The target was an HD-like signal output (HDOD) protein from Niveibacterium: MHLAQELVAYVDRLATLPDVYLKVRSALDDPDVSIAEVADVIATDPSLTAALLRLANSAFYGYARKIESIQRAVSLIGLEQVHDLVLATSVTAMFSGIRPQRMDMARFWRDSVRRGMLAREVARTLRGVSPERLFVSGLLADAGHLVMYVAVPDLMALVLDTPPGDGDTLPDVERRIIGCDFAEVGAALTAKWQLPVTFGVLIGAQLQPETAGDNAPAAALLNLVSAVATQAGDGSDYEYPLHHRSEALAGITRDEVEAVLPSVEAQMEMMMAVLANA

The starting design was a 64-residue minibinder: SSMSFFDMMMAQFQPFMEEALEELKKASKDDKDSKDAKEALEEIMYFALFMMIMMMIFREFFNS

A model of the two together, with the target as the first chain:
């Protein structure tokens, strides 16, 4: 039997931002920092060096001459943009190449985006819930499953090979076999990332929204949205456990949430088209 | 002028996008190779969207 915090600690790649990013951030906190000092930190990481030089030589910047020096690339791009690039590269590295044997990563990324966007758009129609908070919580609501697939792949395979019995849900099987469910693991992950405590509360309570105290309406909205978004996903046998109190706690019906879904799907298609033509 | 956050993310994923697009160009018909190339493109594109949002999360909340 495992505690959620144990699983999160086991997956070093997802648990904290890489040391090189923290060094860049620390250097930039120094008001006297030089471009050379920032360039030196980047030079210790071949992936960051390659990303920086690729960016400096992109069509956006590279009309006149090929940039071959890290220091010149930092000077050309600017320190704030270099910070953002280092963050982007570091976060990408945390998730890059994660392809657990039993996990459909294409569906995972797609369903995470759909859930986040749906949570945001529905929250915009309600009072007392933050659309931005729901966007983040919706995006991350299933991240505990990612941790489980990586940290305990054999136990997660057993969970997937154990059909839920009458009255069981996937989280019930997870608790029985692993010792925790994906909501508990997701909350632990947000805590390890040092995100505001509210995200851990919402994600941790998504299966039992009434346990979220003052956040119960937002947790219930997350539960309801997740059930709708999961139902909309292609080829999934998993049925997200809609809590019987979620409509009452959130102040919105399942049908009203479903009515928003076509707008979200259209937005996702537009974003996909922009990315394809870039 | 400065590069937008979106442009930064696009530059990060451009090599993956180019690889997926190359596979799509190889696929000329509705066969297994064409379907596999479409699925690969969709995975990369949704991964990019997820990562863009993750960057926004870490930028907004971790550093403040």
């Amino acid at each position: 039997m495992h505690l959620a915090q144990e699983l999160v600690a086991y997956v070093d790649r997802l648990a904290t931002l890489p040391d090189v990013y923290l060094k860049v951030r620390s250097a930039l906190d120094d008001p006297d920092v030089s471009i050379a000092e920032v360039a030196d930190v980047i030079a210790t990481d071949p992936s960051l060096t390659a990303a920086l030089l690729r960016l400096a030589n992109s069509a956006f910047y590279g009309y006149a001459r090929k940039i071959e020096s890290i220091q010149r690339a930092v000077s050309l791009i600017g320190l704030e943009q270099v910070h953002d690039l280092v963050l982007a590269t570091s976060v990408t590295a945390m998730f890059s190449g994660i392809r657990p044997q039993r996990m459909d990563m294409a569906r995972f990324w797609r369903d995470s985006v759909r859930r986040g966007m749906l949570a945001r758009e529905v929250a915009r129609t309600l009072r007392g819930v933050s659309p931005e908070r729901l966007f983040v919580s919706g995006l991350l609501a299933d991240a505990g499953h990612l941790v489980m697939y990586v940290a305990v792949p054999d136990l997660m395979a057993l969970v997937l090979d154990t059909p839920p019995g009458d009255g069981d849900t996937l989280p019930d099987v997870e608790r029985r076999i692993i010792g925790c469910d994906f909501a508990e693991v997701g909350a632990a992950l947000t805590a390890k990332w040092q995100l505001p405590v509210t995200f851990g509360v919402l994600i941790g309570a998504q299966l039992q929204p009434e346990t979220a105290g003052d956040n119960a309406p937002a947790a219930a909205l997350l539960n309801l949205v997740s059930a709708v978004a999961t139902q909309a996903g292609d080829g999934s046998d998993y049925e997200y456990p809609l809590h019987h109190r979620s409509e009452a706690l959130a102040g919105i019906t399942r049908d009203e949430v479903e009515a928003v879904l076509p707008s979200v799907e259209a937005q996702m298609e537009m974003m996909m088209a922009v990315l394809a033509n870039a | 002028s400065s590069m937008s956050f979106f442009d930064m993310m696009m530059a990060q994923f451009q090599p993956f996008m180019e690889e997926a697009l190359e596979e799509l160009k190889k696929a000329s018909k509705d066969d297994k190779d064409s379907k596999d190339a479409k699925e690969a493109l969709e995975e990369i594109m949704y991964f990019a969207l997820f990562m863009m949002i993750m960057m926004m999360i870490f930028r907004e909340f971790f550093n403040s």

The site was largely helical and hydrophobic. The binder's second helix lay against target Phe95, Trp109, Leu139 and Trp193, with salt bridges to Arg99 at one end and Glu80 and Asp84 at the other. Its first helix reached target Leu55, Thr89 and Leu275. Every structure and effect on binding described here was computed rather than measured. Each design was made from, and compared with, the best one so far, called the reference.

## Design 1: E42W and R59N

The binder received E42W and R59N, and the predicted outcome was a large decline in binding. Binder Glu42 had rested against target Met272, while Arg59 had paired with target Glu80 and Asp84. The variant could not be placed reliably. Losing the salt bridges was a plausible cause, though the bulky tryptophan may also have interfered.

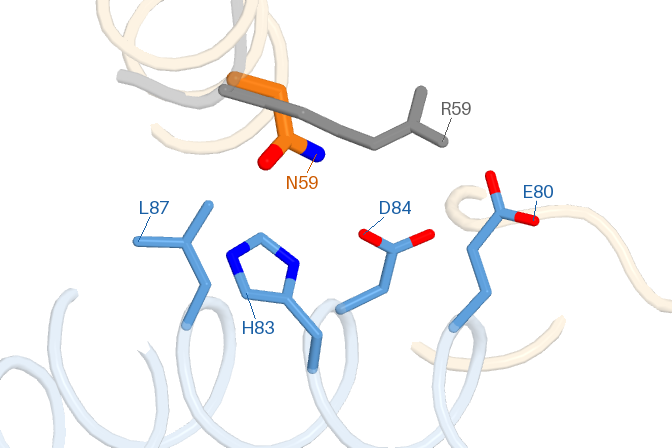
R59N is overlaid on the earlier pose, with the old side chain gray, the new one orange, and target Glu80, His83, Asp84 and Leu87 blue. Throughout, dashed lines are the polar contacts of just the one model drawn; a bond that most other predictions lack is treated as absent in the text.

## Design 2: Q12V

With Q12V, predicted binding rose. In the first helix, Gln12 had hydrogen-bonded to target Thr89; valine gave up that bond and packed against Ala88, Thr89 and Thr92. A compact nonpolar side chain apparently suited these methyl-bearing residues better than a flexible amide. This design became the reference.

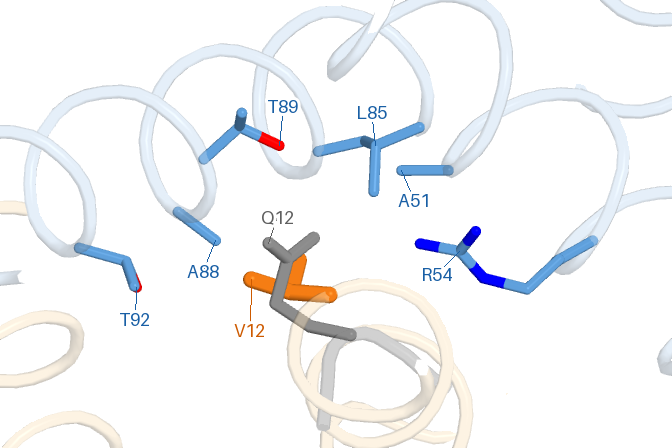
Q12V is shown with target Ala88, Thr89 and Thr92.

## Design 3: A11F and F47L

The variant with A11F and F47L was expected to bind more tightly than the reference. Binder Phe11 kept alanine's backbone hydrogen bond to target Arg54 and its contact with Leu55, and added packing against Arg54. In the second helix, Leu47 retained target Phe95 and Trp109 but relinquished Thr92 and Ser96. Either edit could have supplied the gain, and both were carried forward.

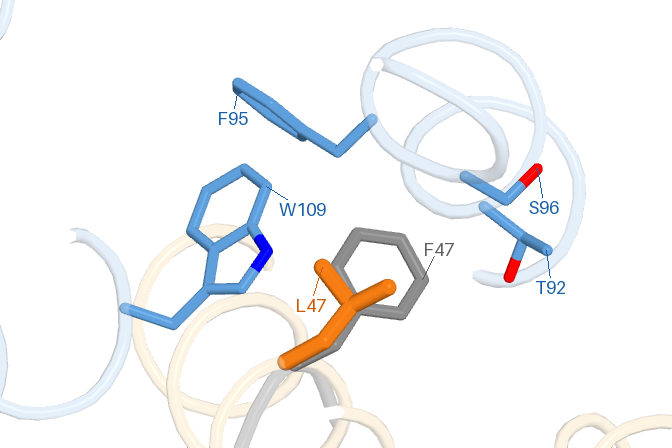
F47L is shown with target Thr92, Phe95, Ser96 and Trp109.

## Design 4: M8I, E39K, L49M and R59K

The edits M8I, E39K, L49M and R59K brought an improvement in modelled binding. Binder Met49 kept leucine's contacts with target Val113 and Met271 and also reached Met272 and Leu275. Ile8 lost target Leu55, Lys39 only grazed target Asp104, and Lys59 preserved the salt bridge to target Asp84 while losing Leu87. Methionine's longer reach may have helped, but its effect was not isolated. All four edits entered the reference.

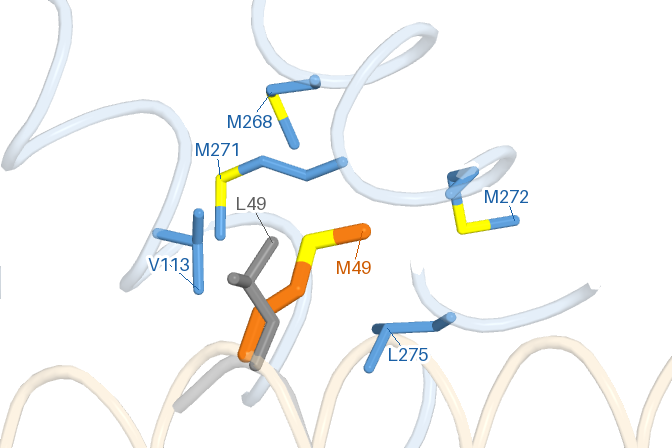
L49M is shown with target Val113, Met271, Met272 and Leu275.

## Design 5: M51L

Given M51L, computed binding stayed about level. Leucine met the same target residues as methionine, Val91, Thr92 and Phe95, suggesting that this patch accepted either hydrophobic shape. The reference kept Met51.

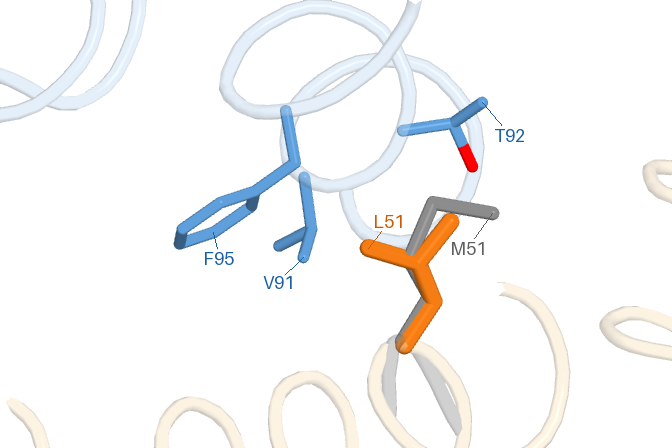
M51L is shown with target Val91, Thr92 and Phe95.

## Design 6: F13D and L47F

The variant carrying F13D and L47F was expected to bind far more weakly. Binder Phe13 had only brushed target Thr92, whereas aspartate hydrogen-bonded to Ser96. The restored Phe47 touched target Phe95 and Trp109, as leucine had. Stripping water from a charged aspartate may have cost more than the new bond repaid, although the reversion could also have contributed. Neither edit was kept.

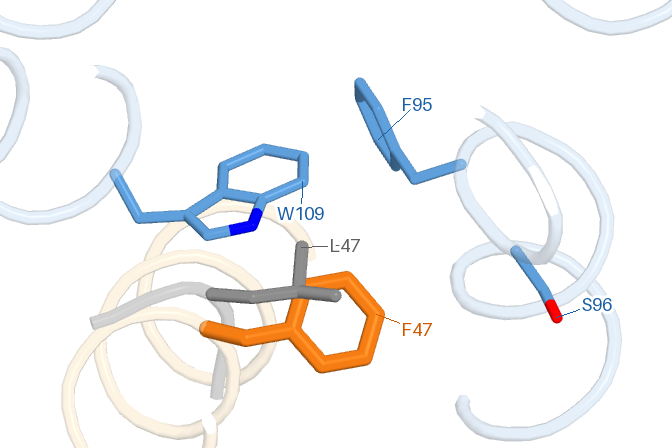
L47F is shown with target Phe95, Ser96 and Trp109.

## Design 7: F50M

A single edit, F50M, produced a steep decline in predicted binding. Binder Phe50, in the second helix, had sat among target Phe95, Trp109, Ser112 and Leu139, and with methionine no dependable pose emerged. Hydrophobicity alone seemed insufficient here: the pocket probably needed the breadth and rigidity of a ring against its own aromatic walls.

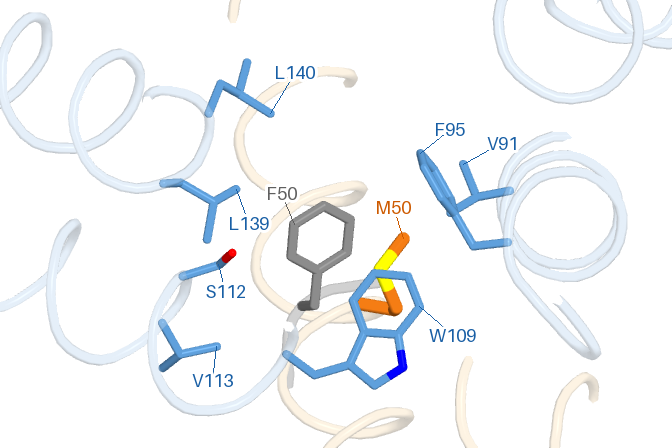
F50M is overlaid on the earlier pose beside target Phe95, Trp109, Ser112 and Leu139.

## Design 8: M3W, V12L, M17A and F50S

With M3W, V12L, M17A and F50S, modelled binding dropped sharply. The binder's placement became uncertain, so only the old contacts were informative. Met3 had touched target Leu55, Phe60 and Tyr61, Val12 target Ala88 and Thr89, and Met17 target Leu275. Replacing the Phe50 ring with a small polar serine was probably damaging enough alone, which left the other edits unjudged.

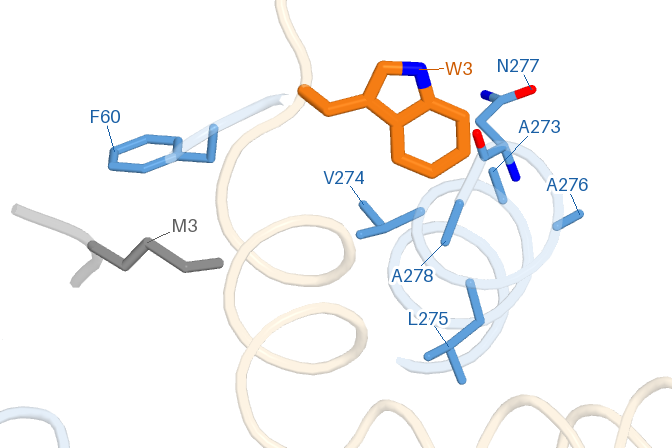
M3W is overlaid on the earlier pose with target Phe60, Val274 and Leu275.

## Design 9: F11R, E43H, I57V and K59R

Much weaker binding was expected of the variant with F11R, E43H, I57V and K59R, and it yielded no trustworthy pose. Binder Glu43 had formed a salt bridge with target Arg99, which histidine could not reproduce. Arginine at position 11 risked repulsion from target Arg54, and valine shortened a side chain that had met target Val136 and Leu195. Any of these might have mattered; Arg59, present in earlier references, was less suspect.

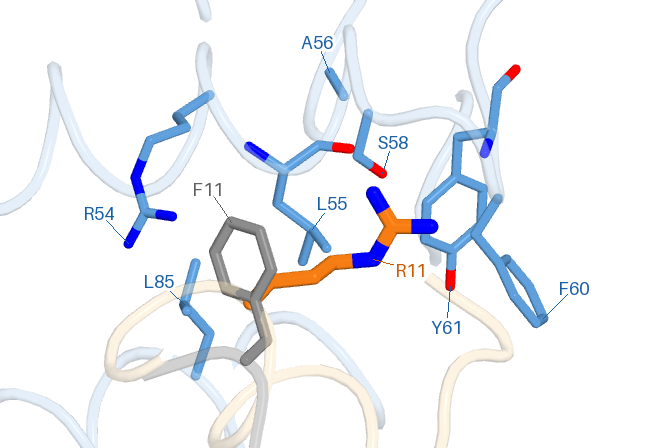
F11R is overlaid on the earlier pose near target Arg54, Leu55 and Leu85.

## Design 10: I8N, V12L, Y46F and F61N

The binder was given I8N, V12L, Y46F and F61N, and the computed result was a large loss of binding. No pose could be assigned with confidence. Polar asparagines replaced Ile8, which had met target Gln81, Asp84 and Leu85, and Phe61, whose target partners included Val136, Pro196 and Phe199. Lost hydrophobic packing was a reasonable explanation, but it could not be separated from enlarging Val12 or removing the Tyr46 hydroxyl near target Trp109 and Arg110.

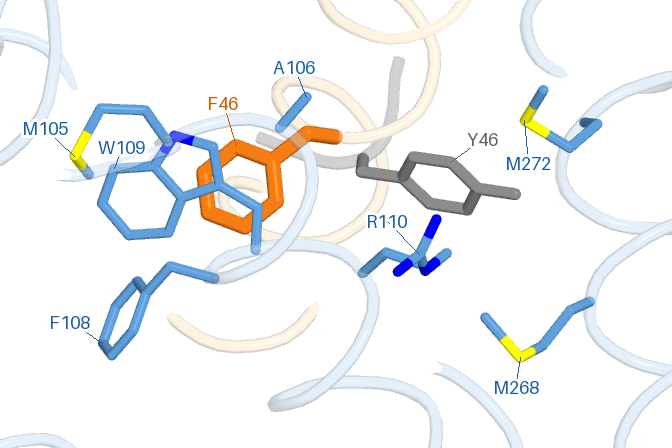
Y46F is overlaid on the earlier pose beside target Trp109, Arg110, Met268 and Met272.

## Design 11: I53M

Predicted binding held roughly steady with I53M. Methionine kept isoleucine's contacts with target Val113, Phe135 and Leu139 and extended to Met117 and Met271. The cost of ordering a more flexible chain may have offset the wider packing. The edit was not retained.

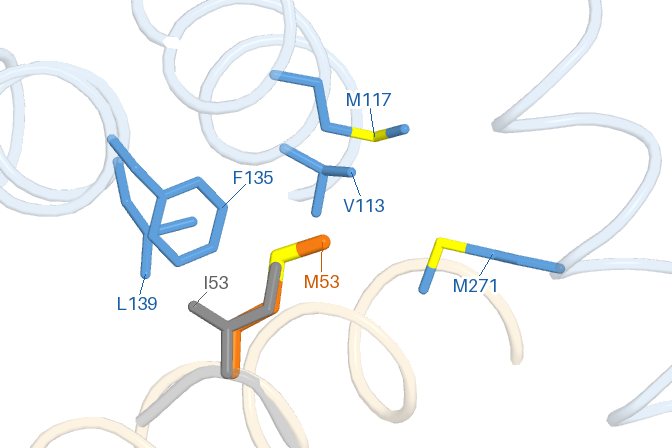
I53M is shown with target Val113, Met117, Phe135, Leu139 and Met271.

## Design 12: M10F and V12Q

The variant with M10F and V12Q was expected to bind much more weakly than the reference. Binder Met10 had lain against target Leu275 and Ala278, and Val12 against target Ala88 and Thr89. The binder moved, leaving Phe10 in glancing contact with target Ser58 and Gln12 with target Gln267. Undoing Q12V probably contributed, but the starting design had accommodated glutamine, so the new ring may have shared responsibility.

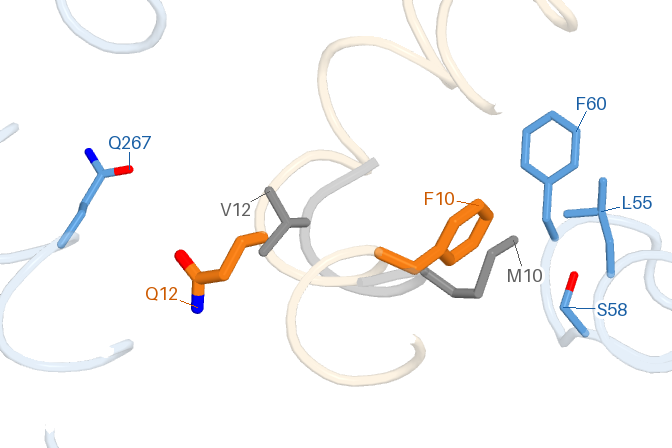
V12Q and M10F are shown with target Leu55, Ser58, Phe60 and Gln267, the old binder overlaid on the new pose.

## Design 13: F6Y

The edit F6Y brought essentially no change in modelled binding. Binder Phe6 had packed against target Val274, which tyrosine only skimmed, suggesting that this first-helix contact mattered little. The reference kept phenylalanine.

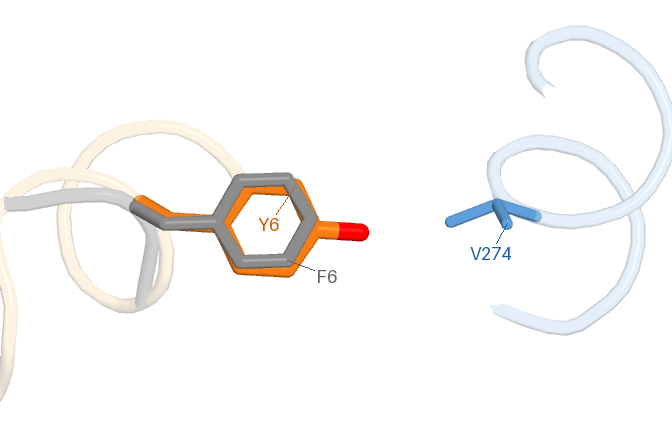
F6Y is shown beside target Val274.

## Design 14: F13V

Given F13V, computed binding rose. Binder Phe13 had made marginal contact with target Thr92, and valine made equally marginal contact with Leu275, so direct contacts did not explain the gain. Removing the ring may have let neighbors settle: binder Phe11 regained its backbone hydrogen bond to target Arg54 and Lys59 reached target Leu87, though other packing was lost. This design became the reference.

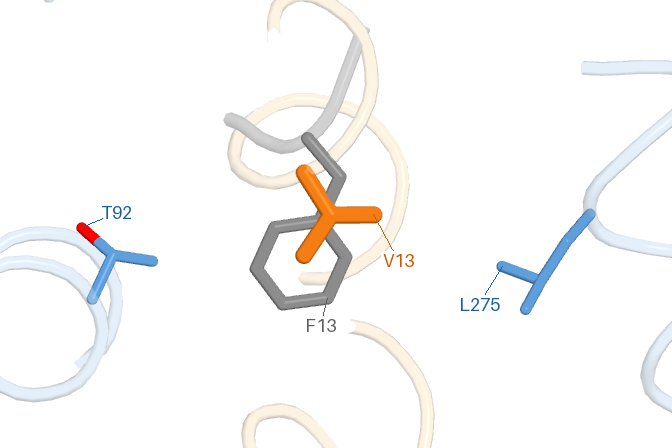
F13V is shown with target Thr92 and Leu275.

## Design 15: M3L and Q14G

The variant with M3L and Q14G was expected to bind about as tightly as the reference. In the binder's opening loop, Leu3 preserved contacts with target Leu55, Phe60 and Tyr61 and added a backbone hydrogen bond to Gln81. Gly14 gave up a faint contact with target Ala278, and the first helix lost some contacts with target Arg54. These effects may have cancelled, and neither edit was kept.

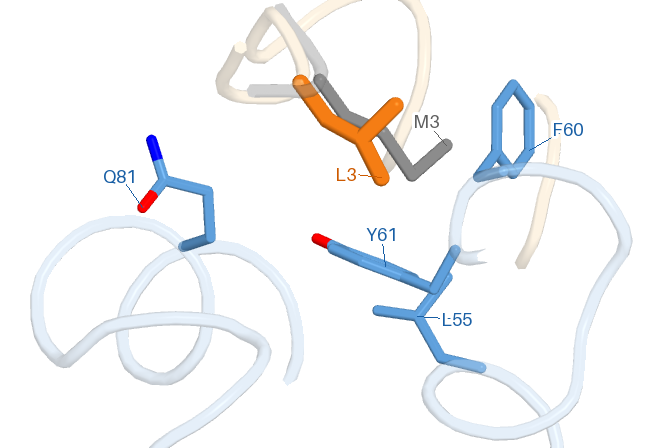
M3L is shown with target Leu55, Phe60, Tyr61 and Gln81.

## Design 16: K38E

The charge reversal K38E left predicted binding about the same. Neither side chain at this second-helix position made lasting contact with the target, which probably explained the indifference. The reference kept lysine.

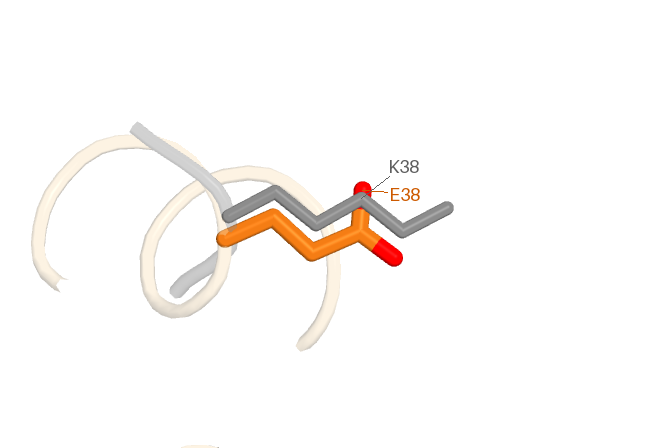
K38E is shown, with no target residue near enough to draw.

## The resulting binder

Design 14 was the best overall, with predicted binding far stronger than at the start. It carried M8I, A11F, Q12V, F13V, E39K, F47L, L49M and R59K.

Its sequence was: SSMSFFDIMMFVVQPFMEEALEELKKASKDDKDSKDAKKALEEIMYLAMFMMIMMMIFKEFFNS

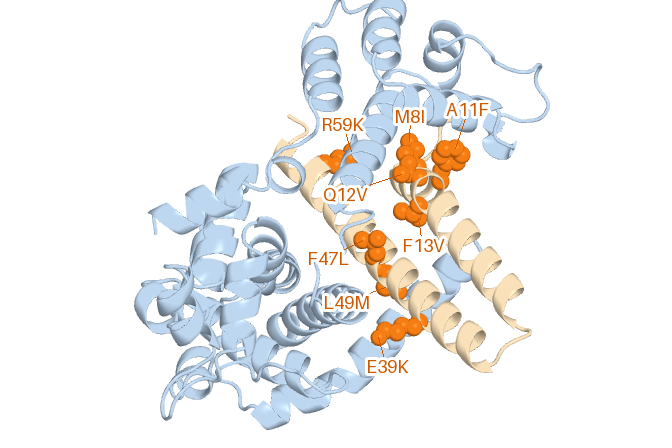
The whole final complex is shown with the target pale blue, the binder pale orange, and side chains that differ from the start as orange spheres.

## What the target wanted

The predictions favored a hydrophobic second helix centered on an aromatic ring at binder position 50, against target Phe95, Trp109 and Leu139. Binder Tyr46, Leu47, Met49, Met54, Ile57, Phe58 and Phe61 extended that surface, though none was tested alone, and positions 51 and 53 tolerated a similar nonpolar residue. The favored designs flanked this surface with an acid at 43 for target Arg99 and a base at 59 for target Asp84.

On the first helix, the predictions favored compact valines at 12 and 13, alongside nonpolar residues at 8, 10 and 11. They argued most clearly against replacing Phe50. With less certainty, because the edits came in groups, they also argued against breaking the salt bridges, placing a ring at 10, or putting polar or charged side chains on the hydrophobic face.